Q: The target is a DUF2812 domain-containing protein from Bacillaceae: MKKQKDKRYISSGGLAFSEGKDMKKLSKLAKKGWILQSFAPLGYTLRKSNPRHLIYSLDYQDVPKAEMEGYYAIFRAGGWKPVCSAGGMHIFSAVPGMRPIYTGRSTIV

The starting nanobody is: DVQLVESGGGLVQPGGSLRLSCAASESIANINAMAWYRQGPGEQRELVAVILSNGGTDYADSVKGRFTISRDNAKNMVYLLMSNLRPEDTAVYYCNRNFKKPWGQGTQVTVSS

Predicted complex (target, then binder):
């Protein structure tokens, strides 16, 4: 069975060392109609869709399954839509200019 | 650590209203996310509402339009105003920061005729 031409894989430039570059690349691809769908081995799977102006953010957080909806809700409350997750990696999207999410620095210490 | 104490629960008839309070032991002005959760009998704890320091909010679909979360950073308080209560809202309600432990004792809300 032939694969549809409306899906694409792109590789990551390196996990922890190129996260910001990956997010900018995903944003550029969204402007061309390639919208992030999911993580893939060492990269990302995209789907062809209407061009969109999106920014992306990657958050590393080990979140128990039972608390995942609460974790996502923090980002939604700040204007960020959950896009995909794999393990402790989570990617969110928002309109350009959206402010970063703060989780309360005193609780991390 | 910030300690959170929930209060304001009780027995109420369907269609009634309650306001829950969450008192923090220290300033919440620098805590971005404050939230209410609930756990019904034999159920997993679920998110009810979250409010950020900038005023942004999000609600579980089951309570949207009926519950309102608010915060008063000057008084170190978070509130949950519950309206048009239903029997399925019966649960222990917990206040929390950033979705993380520890959990307090909670406050019981029982909706029954």

A: All structures and outcomes here are model predictions rather than experimental findings.

Q: How does the nanobody fare with N32V+T57I, numbering sequentially along each chain?

A: It underperforms in silico. N32 in CDR1 only grazes the target's I101, and T57 in CDR2 its A77. With both made hydrophobic, no reliable pose emerges, and those faint contacts don't explain why.

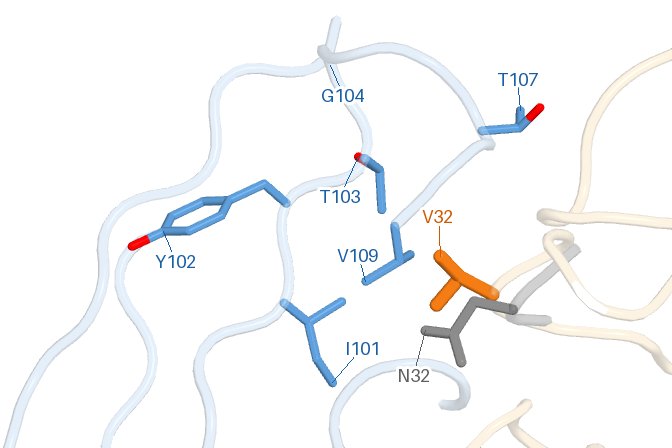
N32V near target I101 and T103, with the old side chain gray, the new one orange and target residues blue. Only one of the repeated predictions is pictured each time, with dashes for its possible hydrogen bonds; the discussion ignores those that don't recur across predictions.

Q: What about V50M+R97Y?

A: The modelled interface deteriorates sharply. V50 in CDR2 rests on the target's helical A73 and I74, while R97 in CDR3 makes no lasting contact. The mutant cannot be placed with confidence. Methionine may be too long, though either swap could be responsible.

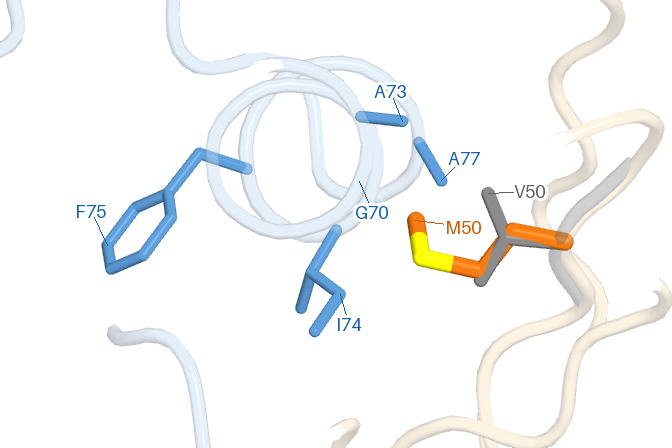
V50M laid onto the earlier pose, beside target A73 and I74.

Q: And L52V, in CDR2?

A: It is inferior by the score. L52 leans on the target's A77, and valine leaves the pose uncertain, perhaps because it is a carbon short of filling that space.

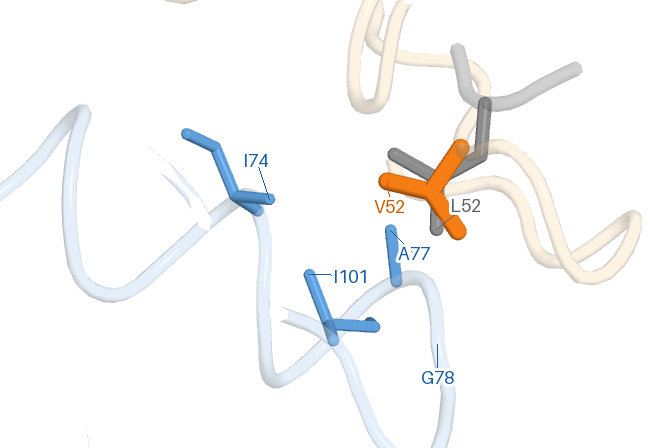
L52V with target I74, A77 and G78.

Q: What does G56P do?

A: It is computed to be highly unfavorable. G56 in CDR2 brushes the target's A77, and with proline there is no dependable pose. The loop may need glycine's backbone freedom or its small size.

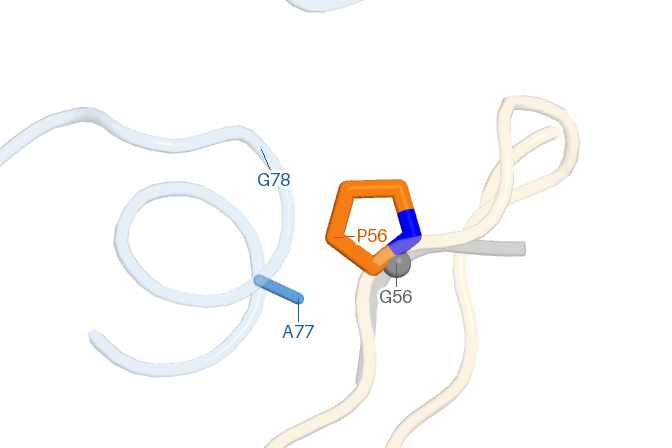
G56P laid onto the earlier pose, near target A77 and G78.

Q: How does K100Q compare?

A: The modelled interface improves, and this mutant becomes the incumbent. The swap removes a positive charge from CDR3, but neither side chain touches the target consistently, so contacts don't account for the gain.

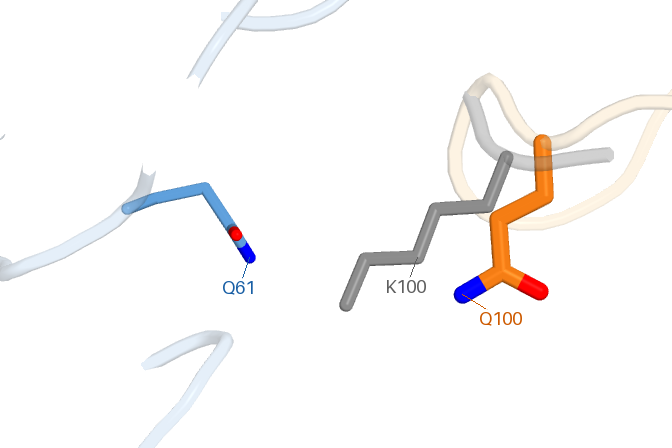
K100Q with target Q61.

Q: What happens with N32F?

A: It underperforms badly in silico. The asparagine's light touch on the target's I101 gives way to an unresolved pose. A rigid aromatic ring may be too bulky for this spot.

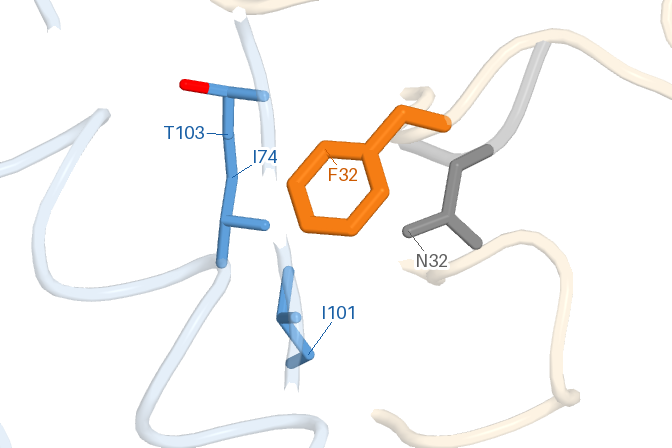
N32F laid onto the earlier pose, among target I74, I101 and T103.

Q: And A33I+D58Q?

A: The pair is far inferior by the score, with no trustworthy pose. A33 in CDR1 sits against the target's I74, and D58 in CDR2 against R76 and A77. Isoleucine could crowd the helix, and glutamine gives up a negative charge beside an arginine, but the effects can't be separated.

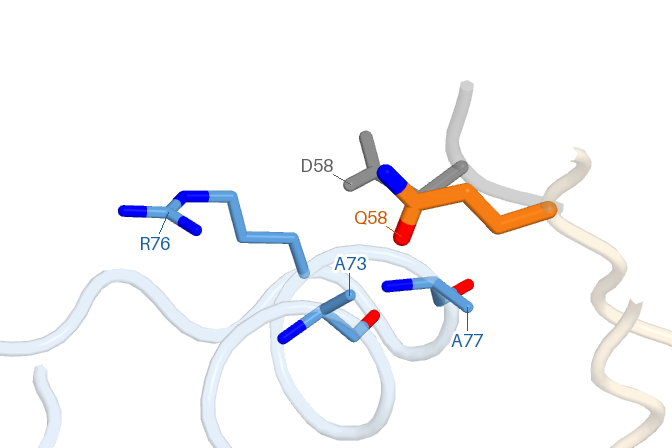
D58Q with target A73, R76 and A77.

Q: What comes of L52W+G56L?

A: The modelled interface deteriorates greatly. In the incumbent, L52 meets the target's I74 and A77, and G56 skims A77. Both swaps add bulk beside the helix, which may be why no clear pose is found.

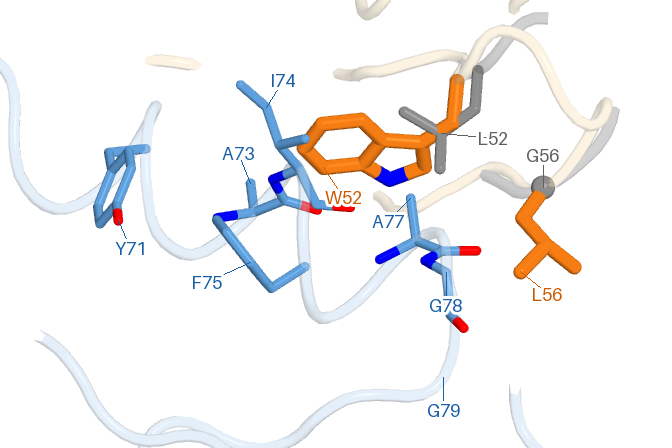
L52W+G56L laid onto the earlier pose, by target I74, A77 and G78.

Q: How about L52R?

A: This is computed to be very unfavorable. Leucine offers the target's I74 and A77 a nonpolar partner, whereas arginine is long and charged. That mismatch probably explains why the binder no longer settles in place.

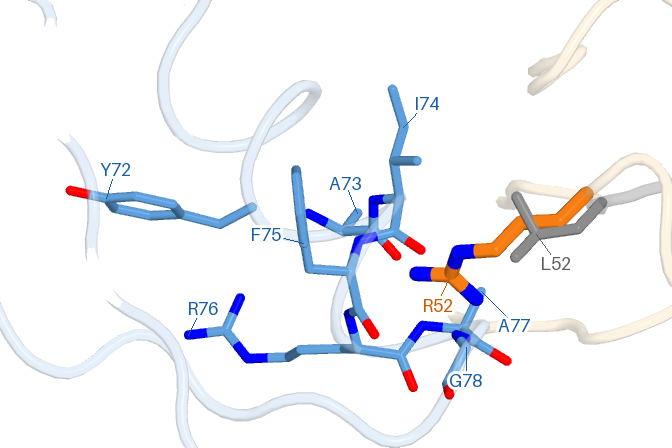
L52R laid onto the earlier pose, by target I74 and A77.

Q: What is the result for N32L+L52I?

A: It outperforms the incumbent in silico and replaces it, keeping K100Q. Where N32 only grazed the target's I101, L32 nestles against both I101 and I74, bridging loop and helix. I52 retains leucine's contacts with I74 and A77. The added hydrophobic packing is a plausible cause, though neither swap appears alone.

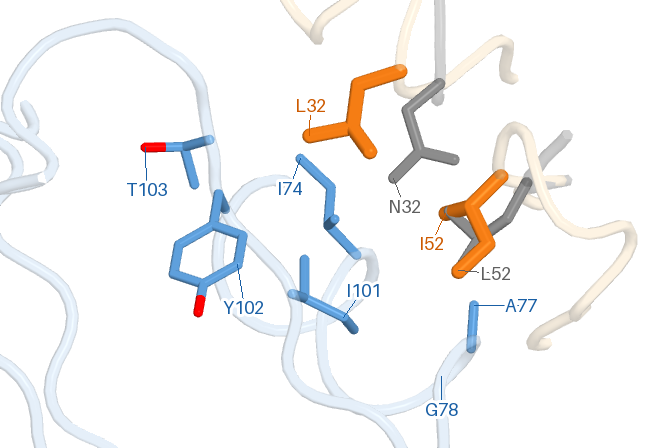
N32L+L52I with target I74, A77 and I101.

Q: And I52Y?

A: It is much inferior by the score. Isoleucine fits against the target's I74 and A77, but tyrosine yields no convincing pose, suggesting too little room for a ring.

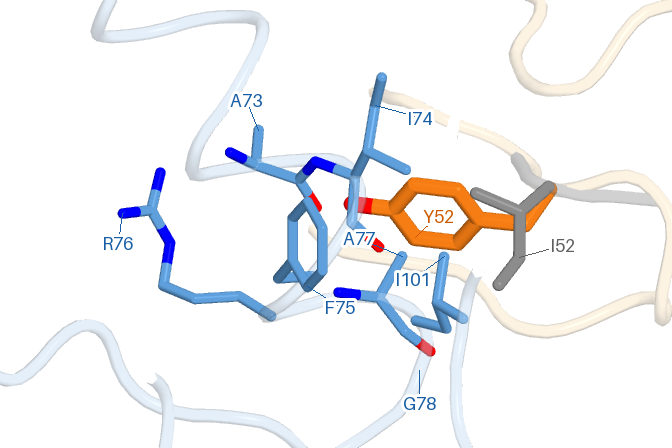
I52Y laid onto the earlier pose, beside target I74 and A77.

Q: What does G56Y+F99S give?

A: A severe deterioration of the modelled interface, with no settled pose. F99 in CDR3 now covers the target's G70 and I74, a nonpolar surface that serine is too small and polar to bury. Tyrosine also adds bulk where G56 skims A77, so either swap may matter.

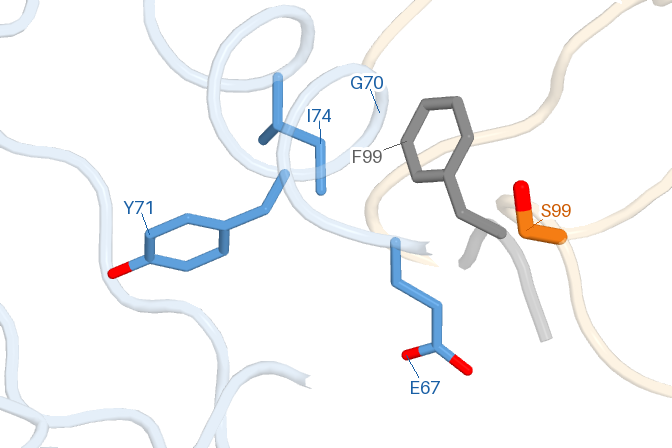
F99S laid onto the earlier pose, near target G70, Y71 and I74.

Q: How does I52H fare?

A: It underperforms heavily in silico. Histidine puts a polar ring where isoleucine meets the target's I74 and A77, and the pose becomes unreliable. This site seems to prefer an aliphatic chain of leucine's size.

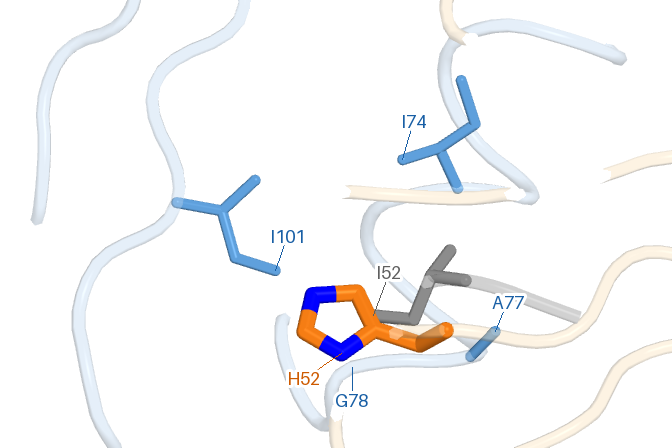
I52H with target I74, A77 and G78.

Q: And G56F?

A: It is computed to be strongly unfavorable, and the binder's position is left in doubt. Since glycine has so little contact with the target's A77 to lose, crowding or loop strain is the likelier cause.

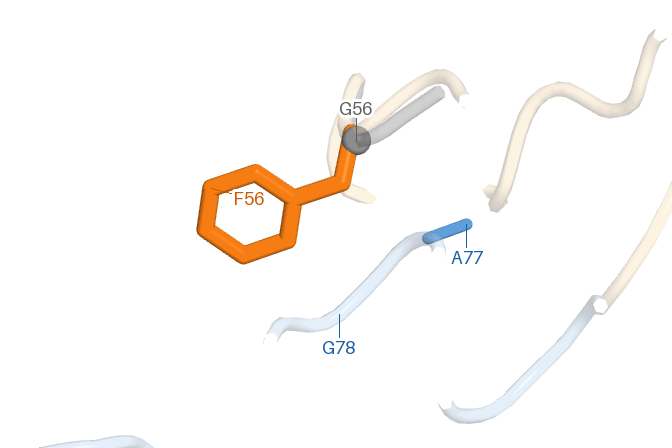
G56F laid onto the earlier pose, near target A77 and G78.

Q: What about G56Y+T57Y?

A: By the score, it is far inferior. Both original residues lightly touch the target's A77. The mutant adopts a different pose, with Y56 against the target's G13, G14 and K21, and Y57 making no stable contact. The new contacts apparently don't compensate for the original fit.

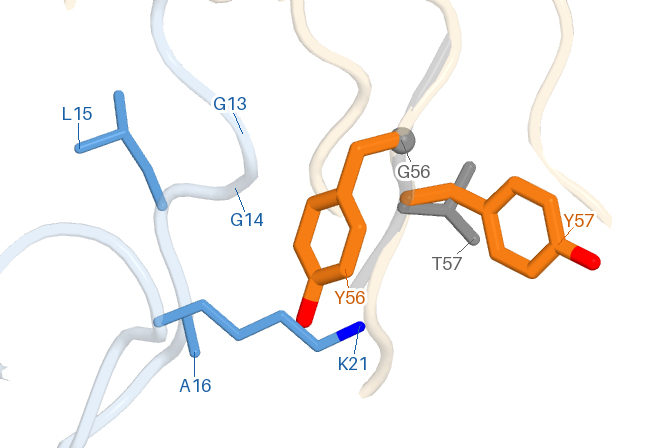
G56Y+T57Y with the old binder laid onto the new pose, near target G13, G14 and K21.

Q: How does L32M+T57N do?

A: The modelled interface deteriorates. M32 keeps leucine's contact with the target's I74 but trades I101 for T103, while N57 brushes A77 just as threonine does. Flexible methionine may fit between helix and loop less snugly, although T57N could contribute.

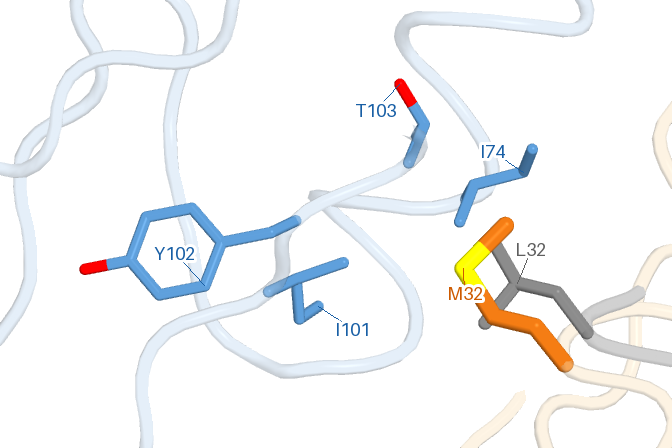
L32M with target I74, I101 and T103.

Q: And T57E+F99Y?

A: This mutant underperforms by a wide margin in silico and has no credible pose. Glutamate brings a charge near the target's A77, and tyrosine adds a hydroxyl to the ring lying on G70 and I74. Either polar group might be costly to bury.

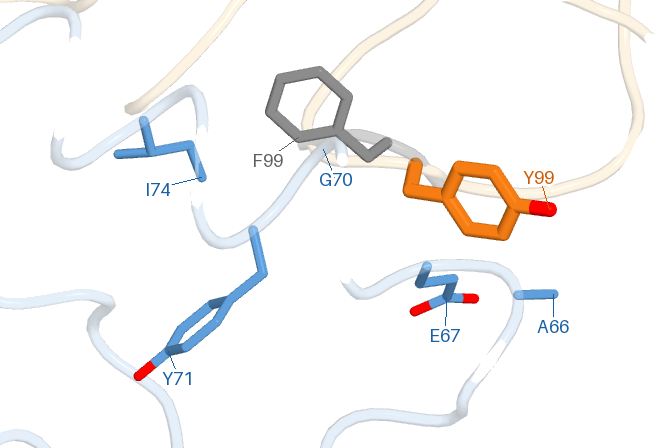
F99Y laid onto the earlier pose, near target G70, Y71 and I74.

Q: What happens with N98L+F99I?

A: It is superior by the score and becomes the incumbent. N98 in CDR3, which hydrogen-bonds to the target's T107 in the starting design, has no persistent contact by now. L98 takes over G70 and I74 from F99, while I99 lies against Q61 and Y71 and forms a backbone hydrogen bond to E67. Together they seem to spread CDR3 over more of the target.

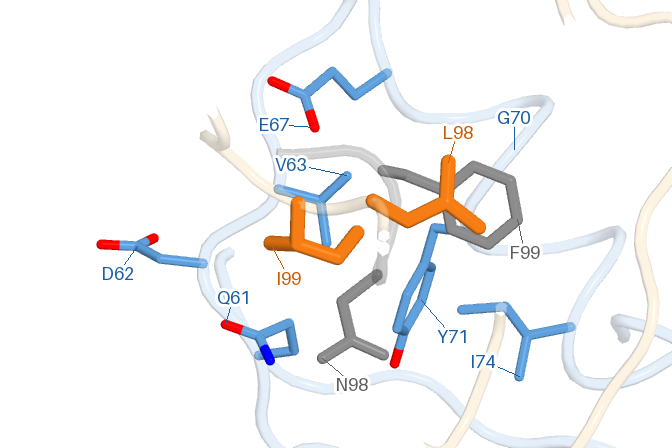
N98L+F99I with the old binder laid onto the new pose, by target Q61, E67, G70, Y71 and I74.

Q: Which design is best overall?

A: That one, carrying N32L+L52I+N98L+F99I+K100Q. It far outperforms the start in silico, and its interface is predicted with confidence: DVQLVESGGGLVQPGGSLRLSCAASESIANILAMAWYRQGPGEQRELVAVIISNGGTDYADSVKGRFTISRDNAKNMVYLLMSNLRPEDTAVYYCNRLIQKPWGQGTQVTVSS

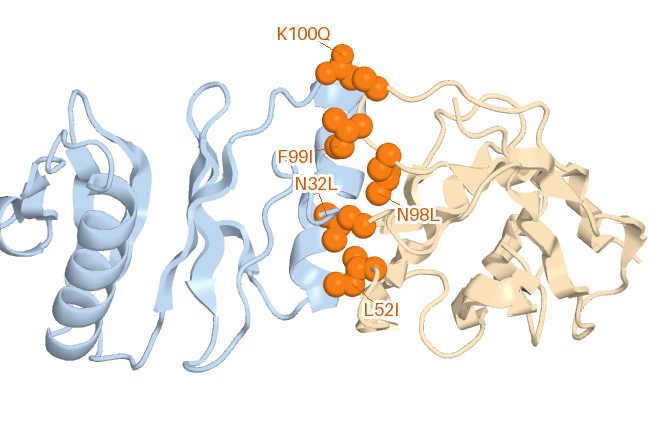
The final complex, with the target pale blue, the binder pale orange and side chains that differ from the start as orange spheres.

Q: What does this target want from a binder?

A: The predictions favor aliphatic side chains covering the target's helical face from G70 to A77. Its I74 is the hub, met by the binder's L32, A33, V50, I52 and L98. Leucine at 32 also reaches the target's loop at I101 and T103, and framework L47 rests on G70. Position 52 suits isoleucine or leucine, while 33 and 50 are safest kept small.

At the edges, the binder's D58 forms a salt bridge with the target's R76. The binder's I99 contacts Q61 and Y71, its Q100 contacts P64, and both make backbone hydrogen bonds to the target's E67.

The models argue against phenylalanine at 32, against rings, arginine or the shorter valine at 52, and against replacing G56. Swaps at 57, and serine or tyrosine at 99, appear only in unfavorable pairs, so the case against them is less certain.